Interviewer: The target is an RNA methyltransferase from Parvimonas micra.

Target sequence: MTIVNYIEEKKISSKNIICLENVSDPGNFGTIIRTANAFGIKDILTINCVDKYNSKVLRATMGAMFRTNIVESEIEKIKELQKDGYRLISTTLNENSKFLEEFNFEGKNIVVMGNEANGVSEEMLNISNEHLKIDMDNSMESLNVSIAAALIMYKIFKG

Starting binder: GHHEDKELSEEELEEAEEILEEFEAILEEIKEGGEEEPEEVAVKFEELFEKFFEFLRNLPGENMAALALFVLMTNKVDDAMADVLEKEQ

Here is the predicted structure of the unmutated complex.
Amino acid sequence: MTIVNYIEEKKISSKNIICLENVSDPGNFGTIIRTANAFGIKDILTINCVDKYNSKVLRATMGAMFRTNIVESEIEKIKELQKDGYRLISTTLNENSKFLEEFNFEGKNIVVMGNEANGVSEEMLNISNEHLKIDMDNSMESLNVSIAAALIMYKIFKG
Amino acid sequence: GHHEDKELSEEELEEAEEILEEFEAILEEIKEGGEEEPEEVAVKFEELFEKFFEFLRNLPGENMAALALFVLMTNKVDDAMADVLEKEQ
């Protein structure tokens, strides 16, 4: 008996996909999955993240993990999806990044959230079609990855 | 249209403040070791999480600041709960 037998990974089919790259904190991971479920994001790709079956992750998702398709992946899968028409959008603060408030999510999109300390990997950035940034008022501290992911998913849901 | 946060009506603001106060109360209970069992606190937290997302989903526009604050409070409660539950095992 293995935990794998409880959750079968399904084919990616959603227009808007969140990719978690190197998200290592179980709390951040769990909050992002819970938020995805709350805003109707059905497909999540993970690359080198904390184990989704980690007990802290399971508690932090509060059952949302069973309602969300979480597919363990690698960057080659991202490239395959780009060939299938997905626009790859990495979150980063470089000067050419577009602001979330004005970002258009038409079509098929993969939005990458990066490591808590290091952000999205250089390899992922190099293949990205667009870069996205969130510019919160300076009255807030630097954004935690779970907060950034929530804001993006909320914008997708509303917009 | 603009991309600014929607101003909350008086009623919506009161609901948001109530939800935030509930988060703070749960956090205080966890940190002070209240009388409730950890499992009961966890259920209250899950219910509050759903309440705040339902509030945001039903807003006629968007309020990014409210979402950011609620997620921040959620993370604080999650961390506090995880610490308590792990110590009790």

Designer: Every structure and binding effect discussed here is computed, not measured.

Interviewer: The first round is L56M/G61M/L67K/E86M. Binder L56 lies against target Y154, and its backbone, like loop residue G61's, hydrogen-bonds to target K158. L67 contacts target F39, A150, L151 and Y154; E86 grazes target K56. Do these edits make binding less effective?

Designer: Far less effective, the prediction says, with no reliable pose. Lysine in that hydrophobic patch is a plausible cause, though the edits can't be separated.

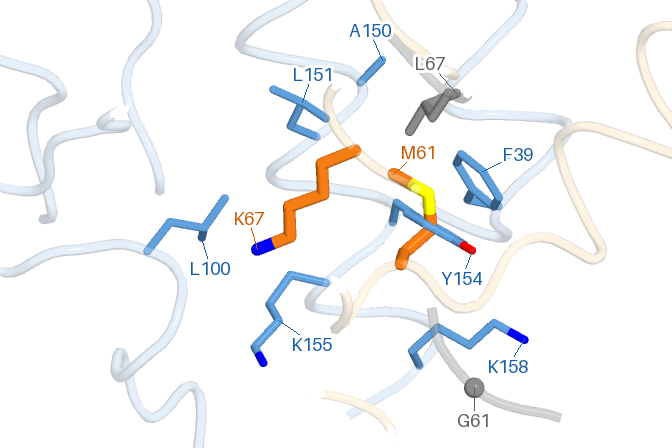
L67K and G61M near target F39, Y154 and K158, overlaid on the earlier pose, with old side chains gray, new ones orange and target residues blue. Dashes in these pictures mark polar contacts in a single prediction; the discussion ignores those that don't recur across predictions.

Interviewer: L56Y/L67V/L72I/N75L changes those leucines again, plus L72, against target I147, and N75, which hydrogen-bonds to target T31 and S146. Is this a stronger binder than the template, our best design so far?

Designer: No, it is predicted to be much weaker, and its placement is uncertain. Leucine can't make N75's side-chain hydrogen bonds, which may contribute.

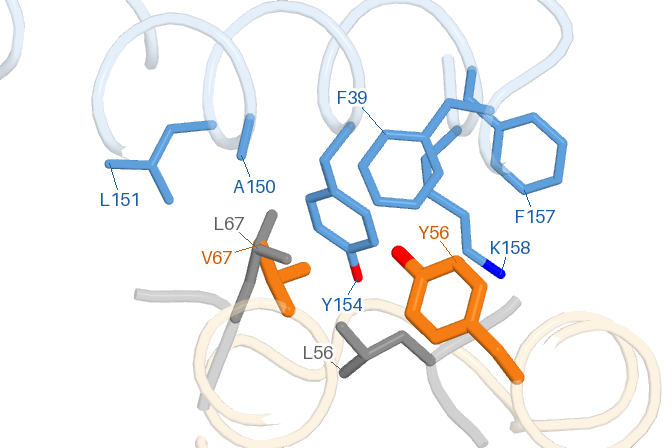
L67V and L56Y near target F39, L151 and Y154.

Interviewer: Next is F49A/R57H/E62A/L67D. On the target, F49 touches R34; R57 hydrogen-bonds to A38 and K158 and touches F39 and F157; E62 meets Y154 and forms a salt bridge with K155. L67 fills the hydrophobic patch. Does binding get worse or better?

Designer: Much worse, most likely; no dependable complex emerges. Burying aspartate and giving up a salt bridge could both hurt.

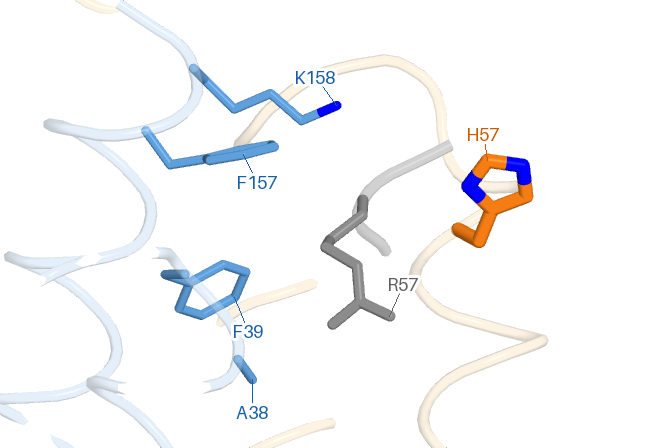
R57H near target A38, F39 and F157, overlaid on the earlier pose.

Interviewer: In H3Y/A42M/E47A/V71A, H3 hydrogen-bonds to target E101 and touches E102, A42 brushes target M62, and E47 has no steady partner. V71 rests on target S146 and I147. Is binding gained or reduced?

Designer: Sharply reduced in the model. Y3 keeps only E101, A71 only I147, and M42 skims target R34 and R59. Binder F45 loses target M62, though N75 and D78 gain hydrogen bonds. Thinner hydrophobic packing may be responsible.

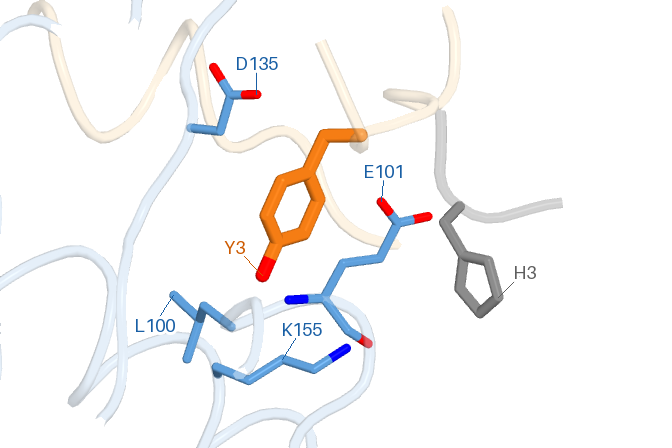
H3Y near target L100 and E101, with the old binder overlaid on the new pose.

Interviewer: L67I alone changes the helix 3 leucine against target F39, A150, L151 and Y154. Is binding worse or better?

Designer: Far worse, as computed, without a trustworthy pose. Isoleucine is equally large but branches nearer the backbone, so shape seems to matter here.

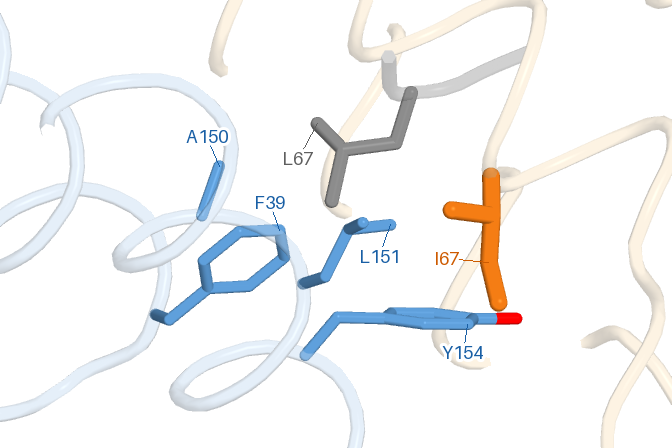
L67I near target F39, A150, L151 and Y154.

Interviewer: L72W replaces the helix 3 leucine touching target I147. Does it bind less or more avidly than the template?

Designer: Much less avidly, by prediction, with no convincing arrangement. The large indole ring may not fit.

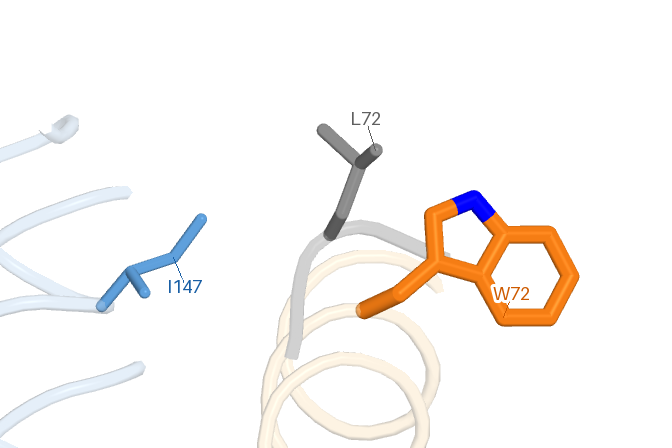
L72W beside target I147.

Interviewer: E46I changes a helix 2 glutamate lying against target M62. Does that make binding less effective?

Designer: Yes, less effective in the model. I46 still touches M62, and binder E62 adds contact with target K158, so contacts don't explain it. Isoleucine may suit this helix less than a long, polar side chain.

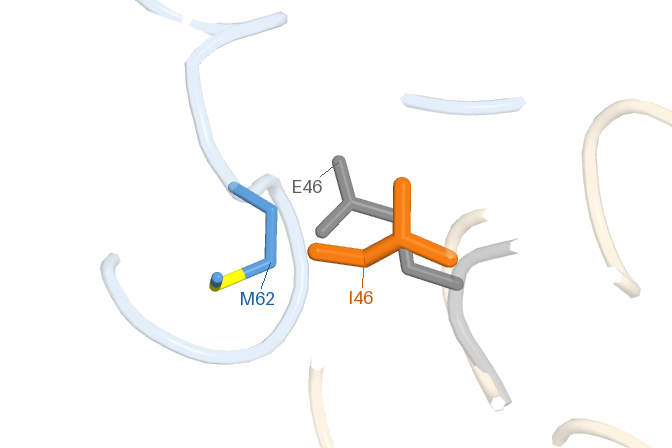
E46I beside target M62.

Interviewer: Consider F49I/M64I/L72Y/E86S. M64 nestles among target L100, L151, Y154 and K155; the others meet target R34, I147 and, faintly, K56, respectively. Is it stronger than the template?

Designer: No, it is predicted weaker. I49 keeps R34, but I64 reaches only target M136 and L151, Y72 hardly meets I147, and S86 has no steady contact. Looser packing along helix 3 is a likely contributor.

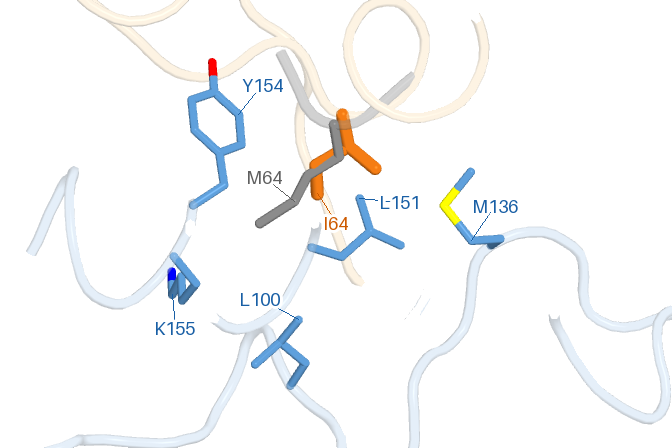
M64I near target L100, M136, L151 and Y154.

Interviewer: In A42M/L56V/A65R/L67V, A42 skims target M62, L56 contacts target Y154 and K158, A65 lacks a steady partner, and L67 occupies the hydrophobic patch. Does binding get worse or better?

Designer: Better, most likely, and this becomes the template. M42 rests on target R59 and M62, while R65 touches target M136 and forms a salt bridge with D137. V56 gains target F39 as V67 gives it up, and loses its K158 bond. Binder L85 also reaches R59. The added contacts may help, but no edit earns individual credit; A42M and L67V both appeared in poorer combinations.

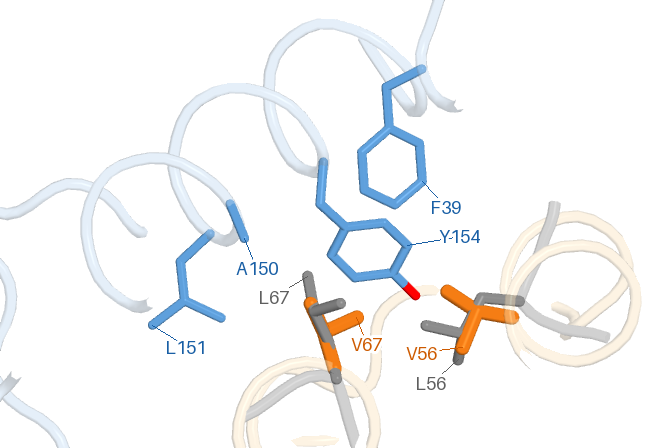
L67V and L56V near target F39, A150, L151 and Y154.

Interviewer: On that template, E46R reverses the charge beside target M62. Is binding gained or reduced?

Designer: Neither, by prediction, so E46 stays. Arginine keeps the contact. Given the isoleucine result, a long, polar side chain seems to matter more than its charge's sign.

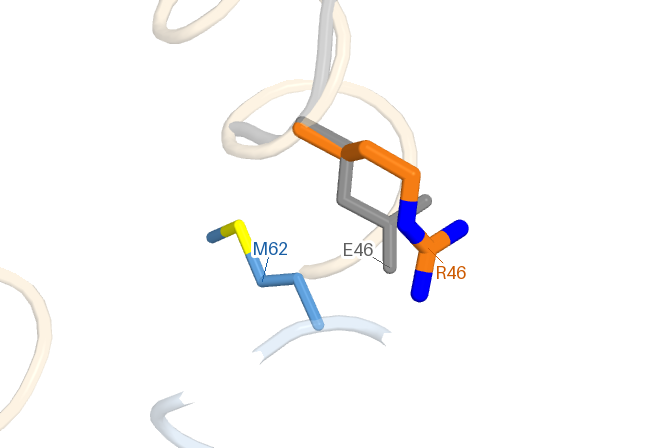
E46R beside target M62.

Interviewer: V56D changes the helix 2 valine against target F39 and Y154. Is binding worse or better?

Designer: The prediction is far worse, with no credible pose. Aspartate would probably have to shed water beside those aromatic rings, with little compensation.

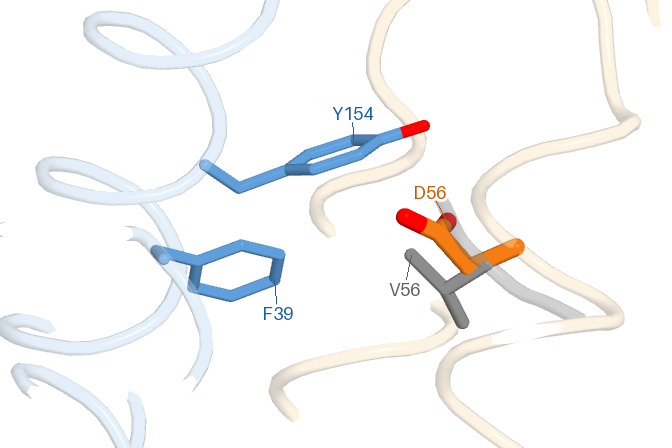
V56D near target F39 and Y154, overlaid on the earlier pose.

Interviewer: Now F45R/R57F/L59F/L72P. F45 touches target M62, and L72 target I147. R57 contacts target A38 and F157, and L59's backbone hydrogen-bonds to target K158. Does it bind less or more avidly?

Designer: Far less avidly, the model suggests, and it can't be placed reliably. Proline may disrupt helix 3, and phenylalanine lacks arginine's side-chain hydrogen-bond donors.

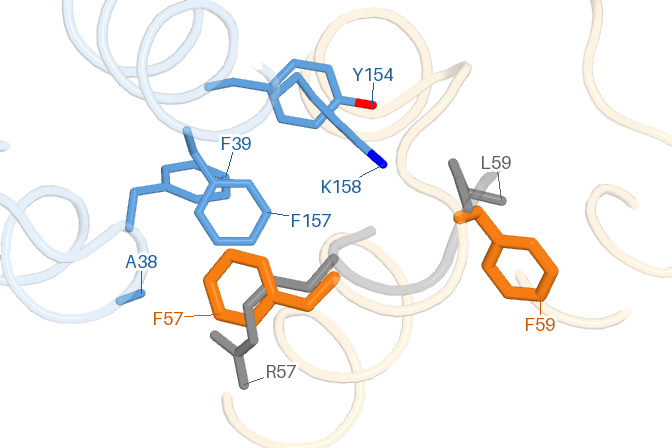
R57F and L59F near target A38, F157 and K158, overlaid on the earlier pose.

Interviewer: With N63M/V71S/L72Y/T74D, loop residue N63's backbone hydrogen-bonds to target Y154, V71 and L72 flank target I147, and T74 grazes target R34. Is binding less effective?

Designer: Yes, far less by prediction, leaving no settled pose. Changing both of I147's aliphatic partners may undo that packing.

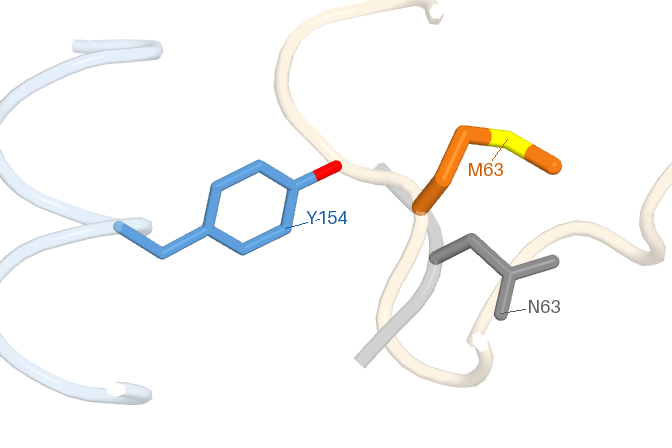
N63M beside target Y154, overlaid on the earlier pose.

Interviewer: F49Y adds a hydroxyl to the helix 2 ring against target R34. Is it stronger than the template?

Designer: No, it is predicted to be about equivalent, and isn't kept. Y49 retains that contact and hydrogen-bonds to the backbone of target R34 and T35, perhaps merely replacing bonds to water.

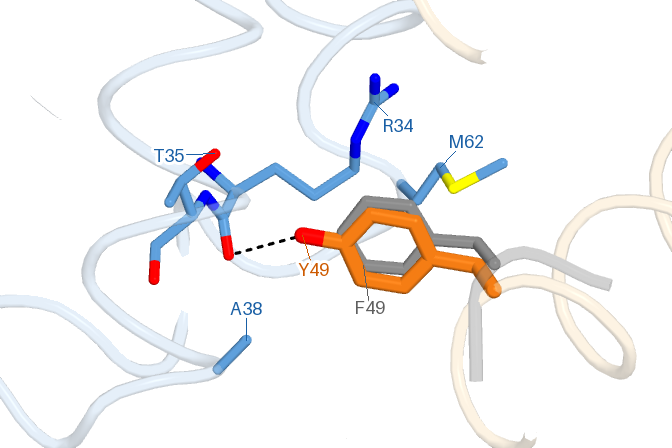
F49Y near target R34, T35 and A38.

Interviewer: In E46K/F49H/F53V/M64K, E46 touches target M62 and F49 target R34. F53 covers target T35, A38 and F39, while M64 now meets target M136, L151, Y154 and K155. Does binding get worse or better?

Designer: Much worse, most likely. K46 keeps M62, H49 touches M62 and hydrogen-bonds to R34, and K64 forms a salt bridge with target E101. But V53 keeps only A38, K64 only L151 of its old partners, and binder V67 loses target A150. The new polar contacts apparently can't repay the lost packing.

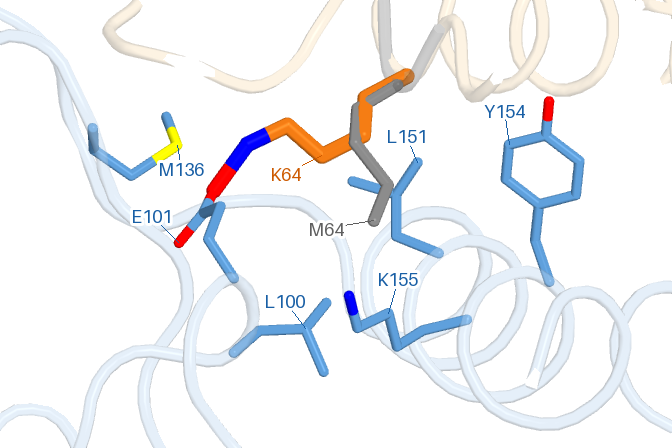
M64K near target E101, L151 and Y154.

Interviewer: Then H2W/V67I/V71E/D78W. H2 brushes target E101 and E102, V67 meets target A150, L151 and Y154, V71 touches target I147, and D78 forms a salt bridge with target R34. Is binding gained or reduced?

Designer: Greatly reduced, as computed, with no clear pose. Isoleucine at 67 already fared badly on the starting design; a charge beside I147 and removal of the salt bridge could add to that.

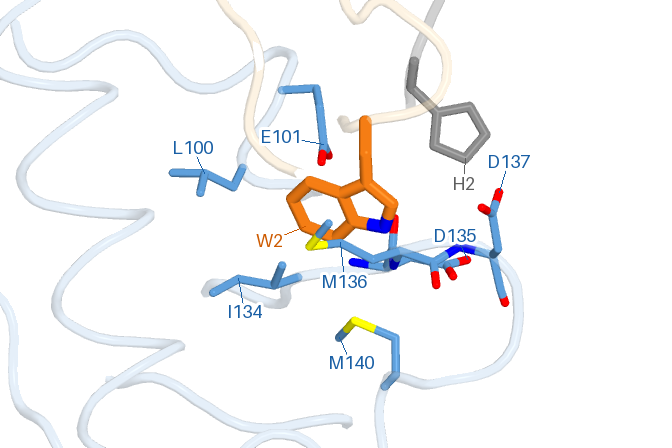
H2W near target E101 and M136, overlaid on the earlier pose.

Interviewer: F49V shrinks the side chain against target R34. Is binding worse or better?

Designer: Better in the prediction, so it is kept. V49 contacts target M62 instead, binder V56 regains its backbone hydrogen bond to target K158, and R57 again touches target F39. Removing the ring may let helix 2 settle more closely.

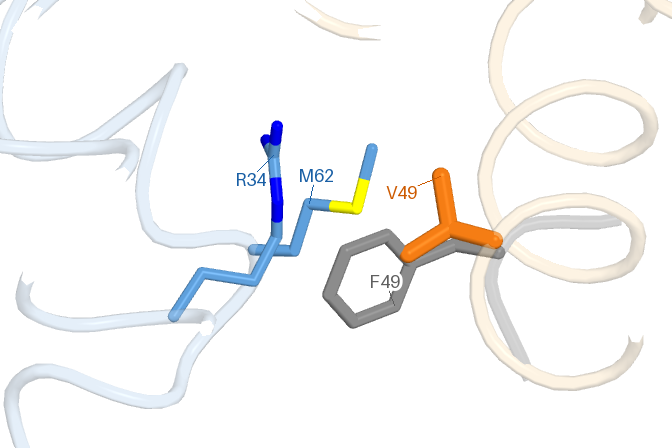
F49V near target R34 and M62.

Interviewer: Which design is best overall?

Designer: The one carrying A42M/F49V/L56V/A65R/L67V. It is predicted to bind far better than the start, with a confidently modelled interface.

Final binder: GHHEDKELSEEELEEAEEILEEFEAILEEIKEGGEEEPEEVMVKFEELVEKFFEFVRNLPGENMRAVALFVLMTNKVDDAMADVLEKEQ

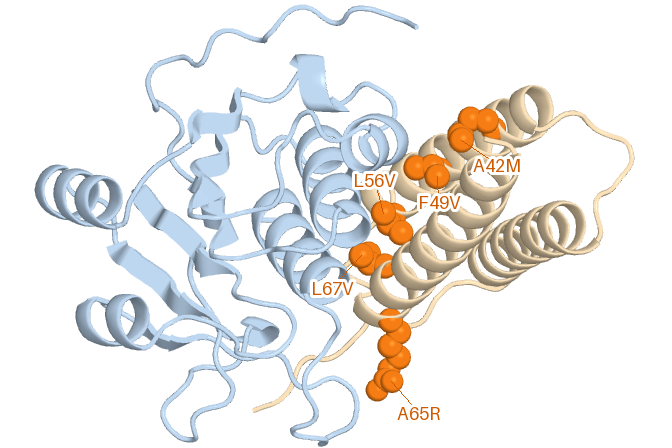
The final complex, target pale blue and binder pale orange, with side chains that differ from the start as orange spheres.

Interviewer: What does this target want from a binder?

Designer: The predictions favor closely fitting hydrophobic side chains over target F39, I147, A150, L151 and Y154: binder F53, V56, M64, V67, V71 and L72. Near target R59 and M62, they favor binder M42, F45, a compact valine at 49, and a long, charged residue at 46.

Around that, the best model has salt bridges from binder E62, R65 and D78 to target K155, D137 and R34, respectively. Binder R57 hydrogen-bonds to target A38, N75 to target T31 and S146, and the binder's loop backbone to target Y154 and K158. Many of these positions changed only in combination, so their individual worth is uncertain.

Single edits argue against aspartate at 56, isoleucine at 46 or 67, and tryptophan at 72. More tentatively, the predictions disfavor shrinking 53 or 71, and trading hydrophobic packing for extra polar contacts.